The target was a DUF1128 family protein from Paenibacillus, with the sequence: MDLTKPSQENVEYMIEGIKTKLKMASAAAMQASAFSVNNYEDILDVYEVTMGSDRLSISQVEALVSELGRLRQK

The starting binder was a nanobody, numbered here sequentially along its chain: QVQLVESGGGMVQPGGSLRLSCAASGFLFLLADNSWVRRAPGKGPEWVSTIERVSSTTNYADSVKGRFTISRDNAKNTLYLQMNSLKPEDTALYYCAAHRRRRGTAHWGQGTQVTVSS

In silico complex, binder last:
């Protein structure tokens, strides 16, 4: 997967990776299709921090989830 | 809207200590490399210290190494600079900065004044 190339496929790939890493249940209403390439660089920032971090504190997980919620398409 | 607000500056005698804070709103420090930069009277900006976003690796200018400590509290979305053994040459307006890697943009506060004199 070449994340240097913006695409909806890459957006959804990143969102699913974040959800898995942060152990978010699908019932948390964070569906990958709700995110858009319009926010690609911001989503990529969240993805890189999430996936690059060895251990995330509860407060860090909460902050990342909140930022992800802010990036949802409306 | 992104806003960075510095505080904790003031007047202190040589050898004294101050702790600067920078509170962020509309932006998570966790997502950026965070820096302190200072501007002394009549001089251009001088980088002081940086803390990296994921590794939390810290780096310091030689002029402050061993005296200043950068830290970050991600839960409070706040960046700190502990300044010890202050010297008159540390007198400056101190700015907090957040550097986004992907966008190549930086966010800056308005600064907090530190004055070190007898």
């Amino acid at each position: 997967m070449d994340l240097t190339k913006p695409s909806q496929e890459n957006v959804e790939y990143m969102i699913e990776g974040i959800k898995t890493k942060l152990k978010m249940a699908s019932a948390a209403a964070m569906q990958a299709s709700a995110f858009s390439v319009n926010n690609y660089e911001d989503i990529l920032d969240v993805y890189e921090v999430t996936m690059g971090s060895d251990r995330l504190s509860i407060s860090q997980v909460e902050a990342l989830v909140s930022e992800l919620g802010r990036l949802r398409q409306k | 809207q992104v806003q960075l607000v510095e505080s904790g500056g003031g007047m202190v005698q040589p050898g004294g200590s101050l702790r600067l804070s920078c509170a962020a709103s509309g932006f998570l420090f966790l997502l950026a490399d965070n820096s302190w930069v200072r501007r002394a009277p009549g001089k251009g900006p001088e980088w002081v210290s940086t803390i990296e976003r994921v590794s939390s690796t810290t780096n310091y200018a030689d002029s402050v190494k061993g005296r200043f400590t950068i830290s970050r509290d991600n839960a409070k979305n706040t960046l700190y600079l502990q300044m010890n053994s202050l010297k008159p040459e540390d007198t400056a307006l101190y700015y907090c900065a957040a550097h986004r890697r992907r966008r190549g943009t930086a966010h800056w506060g308005q600064g907090t004044q530190v004055t070190v004199s007898s």

All structures, and the effect of every replacement on binding, were predicted computationally rather than measured.

The first variant carried the binder replacements R100Y/R102D, and the prediction was for weaker binding than in the starting design, which served as the reference until bettered. In the binder's CDR3, R100 had formed salt bridges with target D42 and D45, while R102 had paired with target E48 and lain against E41, L44 and D45. The variant could not be placed reliably on the target. Removing two positive charges and adding a negative one probably suited this acidic surface poorly, although the two replacements could not be judged separately.

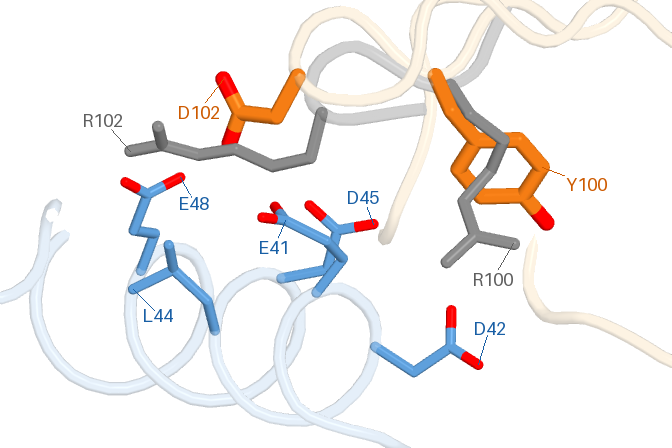
R100Y/R102D laid onto the reference pose, with old side chains in gray, new ones in orange, and target E41, D42, L44, D45 and E48 in blue. Throughout, dashed lines are the polar contacts of just the one model drawn; only those that persist from model to model count as bonds in the text.

According to the model, L30T/R53V moved binding downward from the reference. L30 in CDR1 had rested against target V49 and L64, and R53 in CDR2 had bridged to target D45 and E48 while touching V49. No dependable arrangement emerged for the variant, so the loss could have been hydrophobic, electrostatic or both.

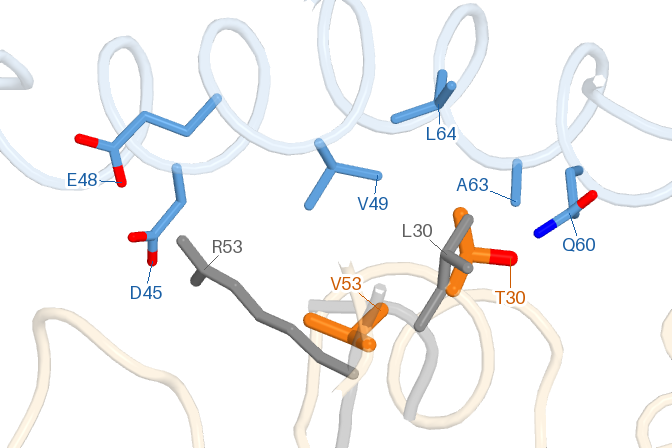
L30T/R53V with target D45, E48, V49, Q60, A63 and L64.

Compared with the reference, the binder carrying R103D showed essentially no change in predicted affinity. The arginine had formed a salt bridge with target D42, whereas the aspartate made no persistent contact. That bridge therefore appeared to contribute little on balance, and the starting design remained the reference.

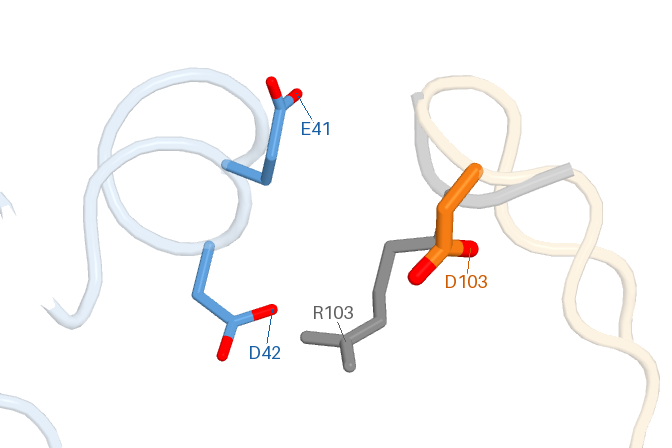
R103D beside target E41 and D42.

For R102K, the prediction was that binding stayed about level. Lysine preserved the salt bridge with target E48 and the packing against E41 and L44, though not against D45. One long, positive side chain seemed able to stand in for the other here, but the replacement was not adopted.

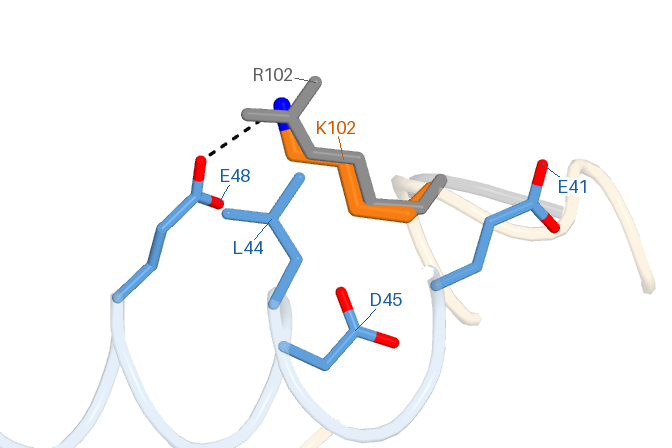
R102K with target E41, L44, D45 and E48.

Modelled binding moved upward after R102Y, and this variant became the reference. Tyrosine exchanged the salt bridge with target E48 for a hydrogen bond and packed against E41, L44 and E48. Elsewhere, binder L28, L30 and R100 gained packing against target L64, Q60 and D45, respectively. A positive charge was evidently dispensable at this position, perhaps because the ring covered the helix surface well while its hydroxyl still engaged the glutamate.

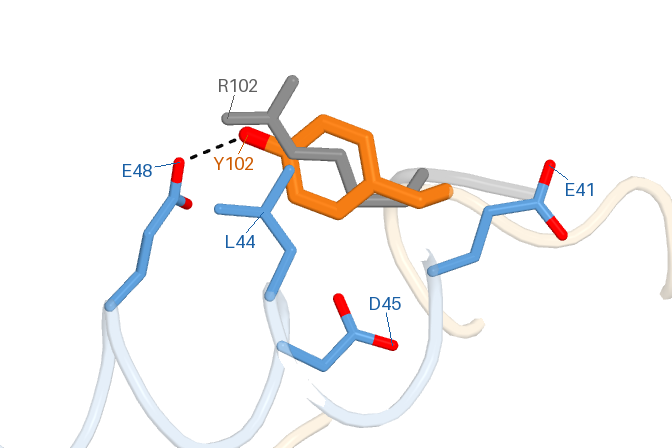
R102Y with target E41, L44, D45 and E48.

Relative to that reference, the binder carrying L28I/L30F gained predicted affinity, and both CDR1 replacements were carried forward. F30 kept the leucine's contacts with target V49, Q60 and L64 and added A63, while I28 retained target A63 and E67 but no longer reached L64. Binder Y102 also acquired a backbone hydrogen bond to target D45. The aromatic ring may have covered this largely nonpolar patch more fully, but this variant alone could not apportion the gain.

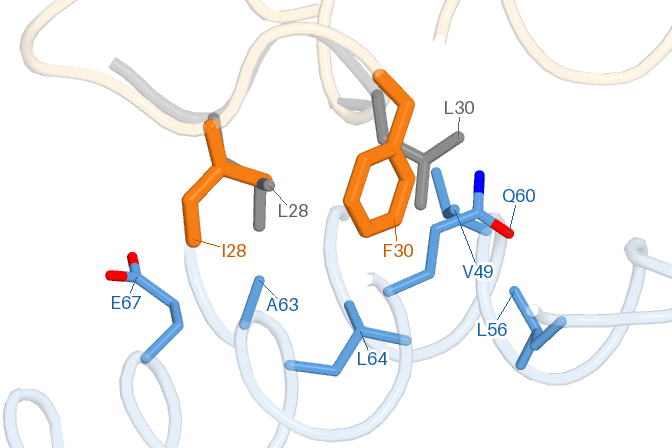
L28I/L30F among target V49, L56, Q60, A63, L64 and E67.

The prediction for R53K was much weaker binding. The arginine had lain across target D45 and V49 and formed salt bridges with both D45 and E48, and with lysine the model found no reliable binding mode. Since the charge was conserved, the loss suggested a need for the reach and broad guanidinium group of arginine, which can engage two carboxylates at once.

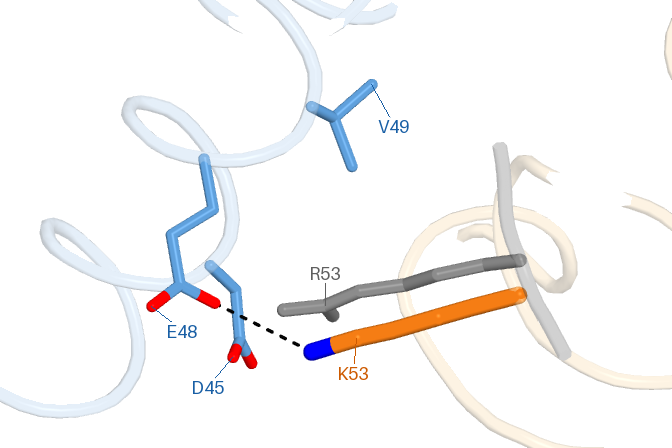
R53K with target D45, E48 and V49.

In the model, V54L shifted binding below that of the reference. This CDR2 valine had contacted target V49 and G52, and leucine kept both while extending to S53 in the adjoining loop. The contacts did not explain the decline, although the longer side chain may have fitted less comfortably at the end of the helix.

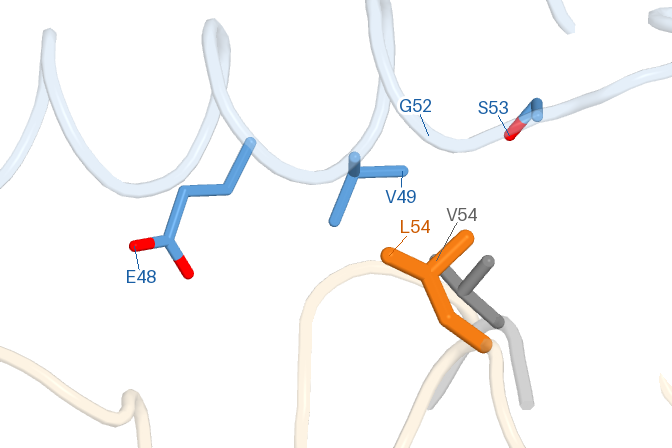
V54L near target E48, V49, G52 and S53.

Against the reference, the binder carrying R101L showed a large loss of predicted affinity. Leucine packed against target E48 and V49 but could not reproduce the arginine's salt bridge with E48. Binder R53 also lost its bridge to E48, and both R53 and R100 ceased to pack against target D45. New contacts from binder L31 to target D45 and from binder R100 to target E41 apparently did not make up for the disrupted charge pairing.

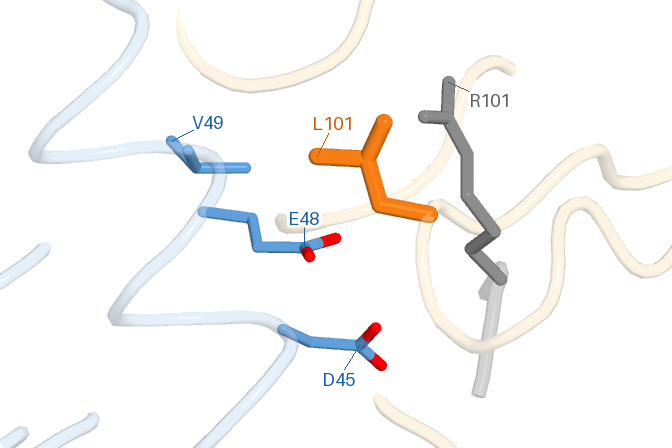
R101L with target D45, E48 and V49.

For F30Q, the computed outcome was a steep fall in binding. Glutamine formed hydrogen bonds to target Q60, including its backbone, and still touched L64, but it gave up the ring's contacts with V49 and A63. Binder L31 gained contact with target E67, while binder R101 lost its bridge to target E48. Added hydrogen bonds seemed a poor exchange for nonpolar coverage of this patch.

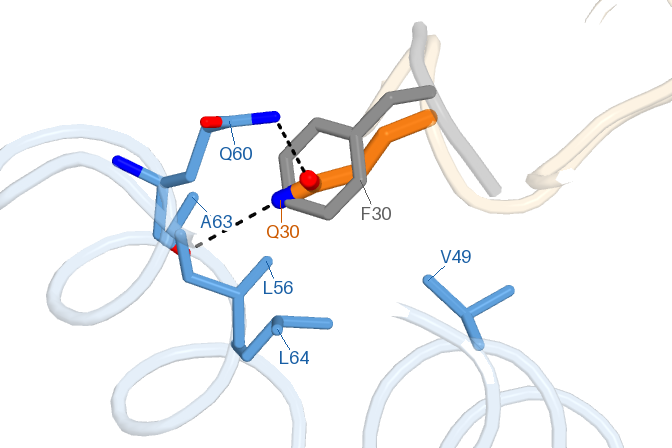
F30Q among target V49, L56, Q60, A63 and L64.

According to the model, binding rose after R103S, which was incorporated into the reference. The arginine had contacted only target D42, through packing and a salt bridge. Serine lay against target E41 and D42 and hydrogen-bonded to D45 through both backbone and side chain, although binder R100 lost its own bridge to D45. Given the neutral result with aspartate on an earlier background, the benefit probably came from these hydrogen bonds more than from the removal of arginine.

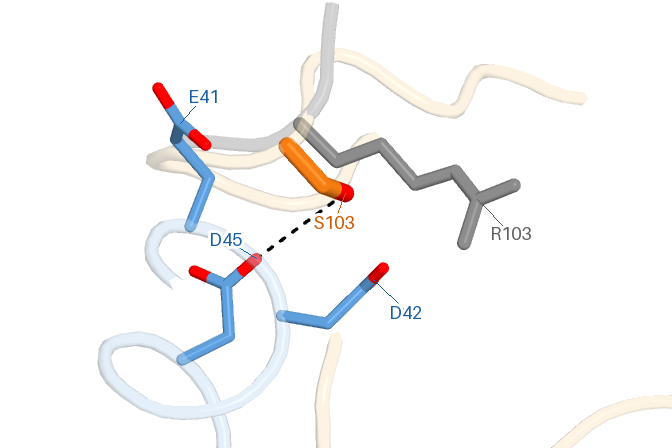
R103S with target E41, D42 and D45.

In comparison with the updated reference, the binder carrying L31N had far lower predicted affinity. The CDR1 leucine had sat against target V46 and V49, whereas asparagine touched D45 and V49. Packing was also lost between binder R53 and target V49, and between binder S103 and target D42. A polar amide was presumably a poor partner for the two valines.

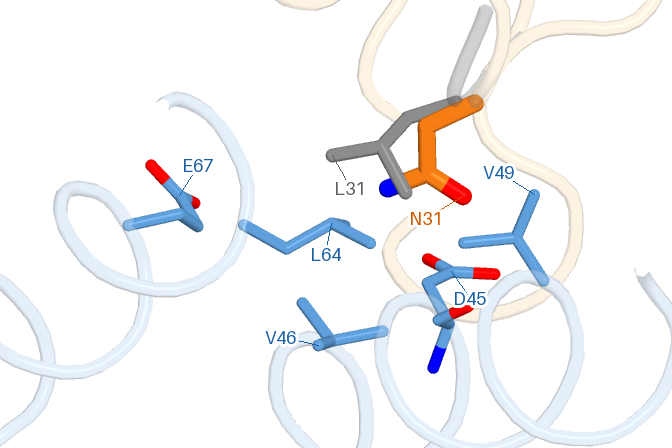
L31N near target D45, V46, V49, L64 and E67.

The prediction for Y102D was a severe drop in binding. The tyrosine had spanned target E41, L44, D45 and E48, with hydrogen bonds to D45 and E48, and no trustworthy complex was obtained for the variant. Aspartate probably both sacrificed that packing and brought a repulsive charge among three acidic residues, consistent with the result for R100Y/R102D.

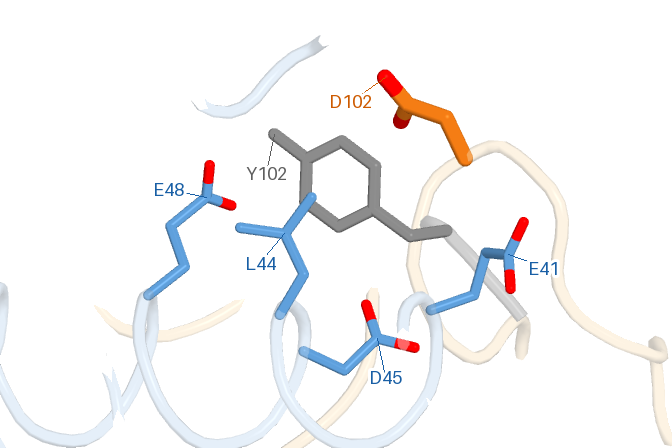
Y102D laid onto the reference pose, with target E41, L44, D45 and E48.

Modelled binding after Y102K moved far below the reference. Lysine formed a salt bridge with target E48 and kept contact with E41, L44 and D45, but lacked the ring's packing against E48. Binder R101 lost its bridge to that glutamate, and binder S103 lost its packing against target D42 and a hydrogen bond to D45, although binder L31 and R100 gained contacts. Lysine had earlier matched arginine, so tyrosine seemed preferable to either, possibly because it complemented its neighbours without competing for E48.

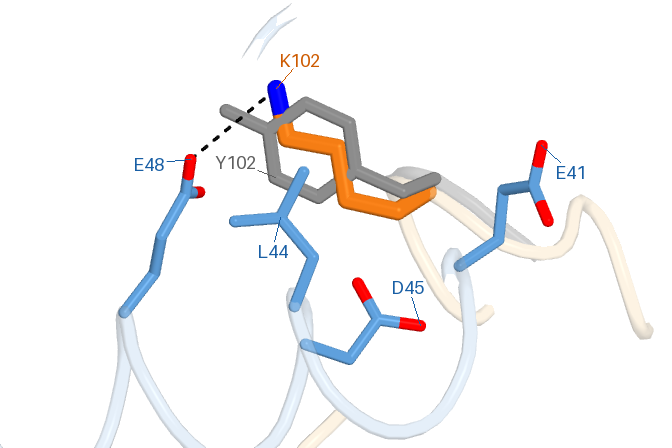
Y102K with target E41, L44, D45 and E48.

Relative to the reference, the binder carrying R53N/R100H suffered a large loss of computed affinity. R53 had formed salt bridges with target D45 and E48, and R100 with target D42 and E67. In their place, N53 only grazed target V49 and H100 scarcely reached target D45. The shorter, largely uncharged side chains apparently could not sustain this network, though their individual effects were not resolved.

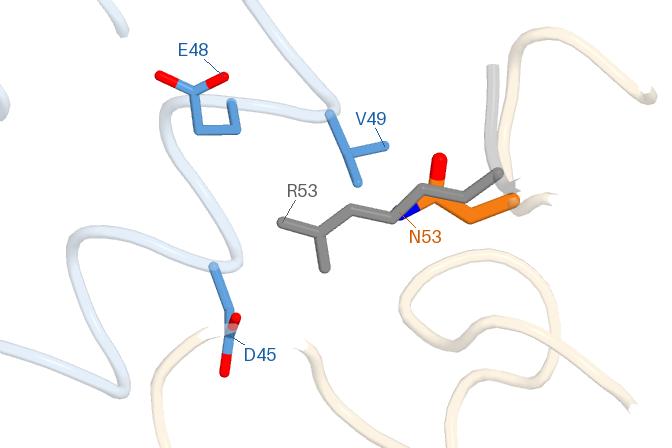
R53N, from the R53N/R100H variant, with target D45, E48 and V49.

For I28L, which restored the starting residue, the prediction was weaker binding, and isoleucine was retained. Both isomers contacted target A63 and E67, so the contacts offered no explanation. The reversion nevertheless indicated that isoleucine was useful in its own right in this background, perhaps through its branching close to the backbone.

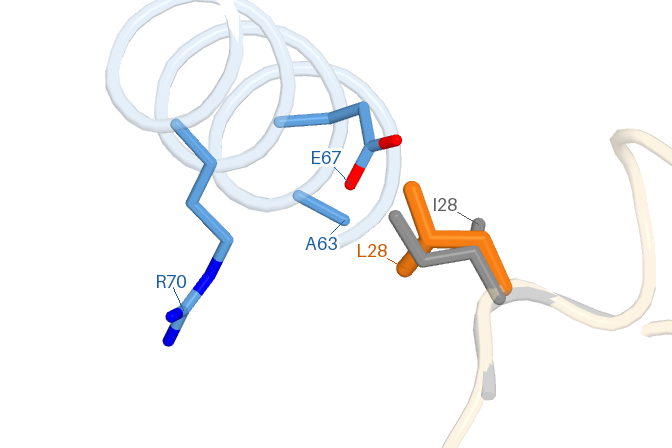
I28L beside target A63, E67 and R70.

The best design overall carried L28I/L30F/R102Y/R103S. Its interface was modelled with confidence, and it was predicted to bind far better than the starting nanobody. Its sequence was: QVQLVESGGGMVQPGGSLRLSCAASGFIFFLADNSWVRRAPGKGPEWVSTIERVSSTTNYADSVKGRFTISRDNAKNTLYLQMNSLKPEDTALYYCAAHRRYSGTAHWGQGTQVTVSS

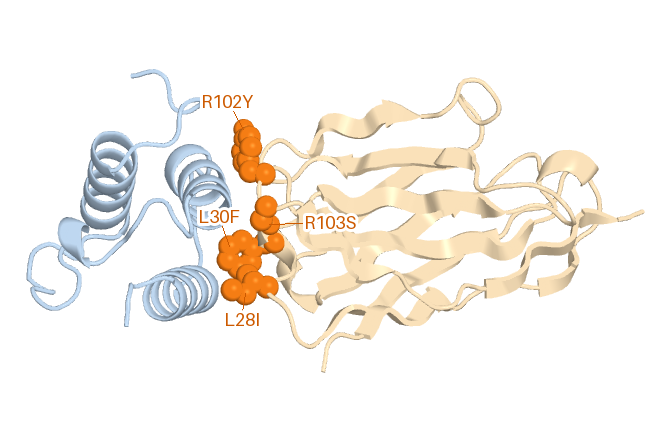
The final complex, with the target in pale blue, the binder in pale orange and the side chains of L28I/L30F/R102Y/R103S as orange spheres.

Taken together, the predictions favored a binder that matched two adjoining, mostly helical surfaces. The first, a largely nonpolar patch around target V46, V49, A63 and L64, was best served by hydrophobic CDR1 residues: isoleucine at 28, phenylalanine at 30 and leucine at 31. At its edge near target G52, valine was preferred to leucine at binder position 54. The second, the acidic stretch of target E41, D42, D45 and E48, favored arginine at binder positions 53 and 101, and probably at 100, which was only ever replaced alongside another residue. Positive charge was not best everywhere along this stretch, since tyrosine at 102 and serine at 103, each combining packing with hydrogen bonds, outperformed arginine.

The predictions argued against polar amides at binder positions 30 and 31, a charged residue in place of Y102, and the removal of the arginines that paired with target E48, even in exchange for lysine at 53. They also gave reason to test conservative replacements individually, because R53K, V54L and I28L all lowered expected affinity while preserving the general chemistry of the side chain.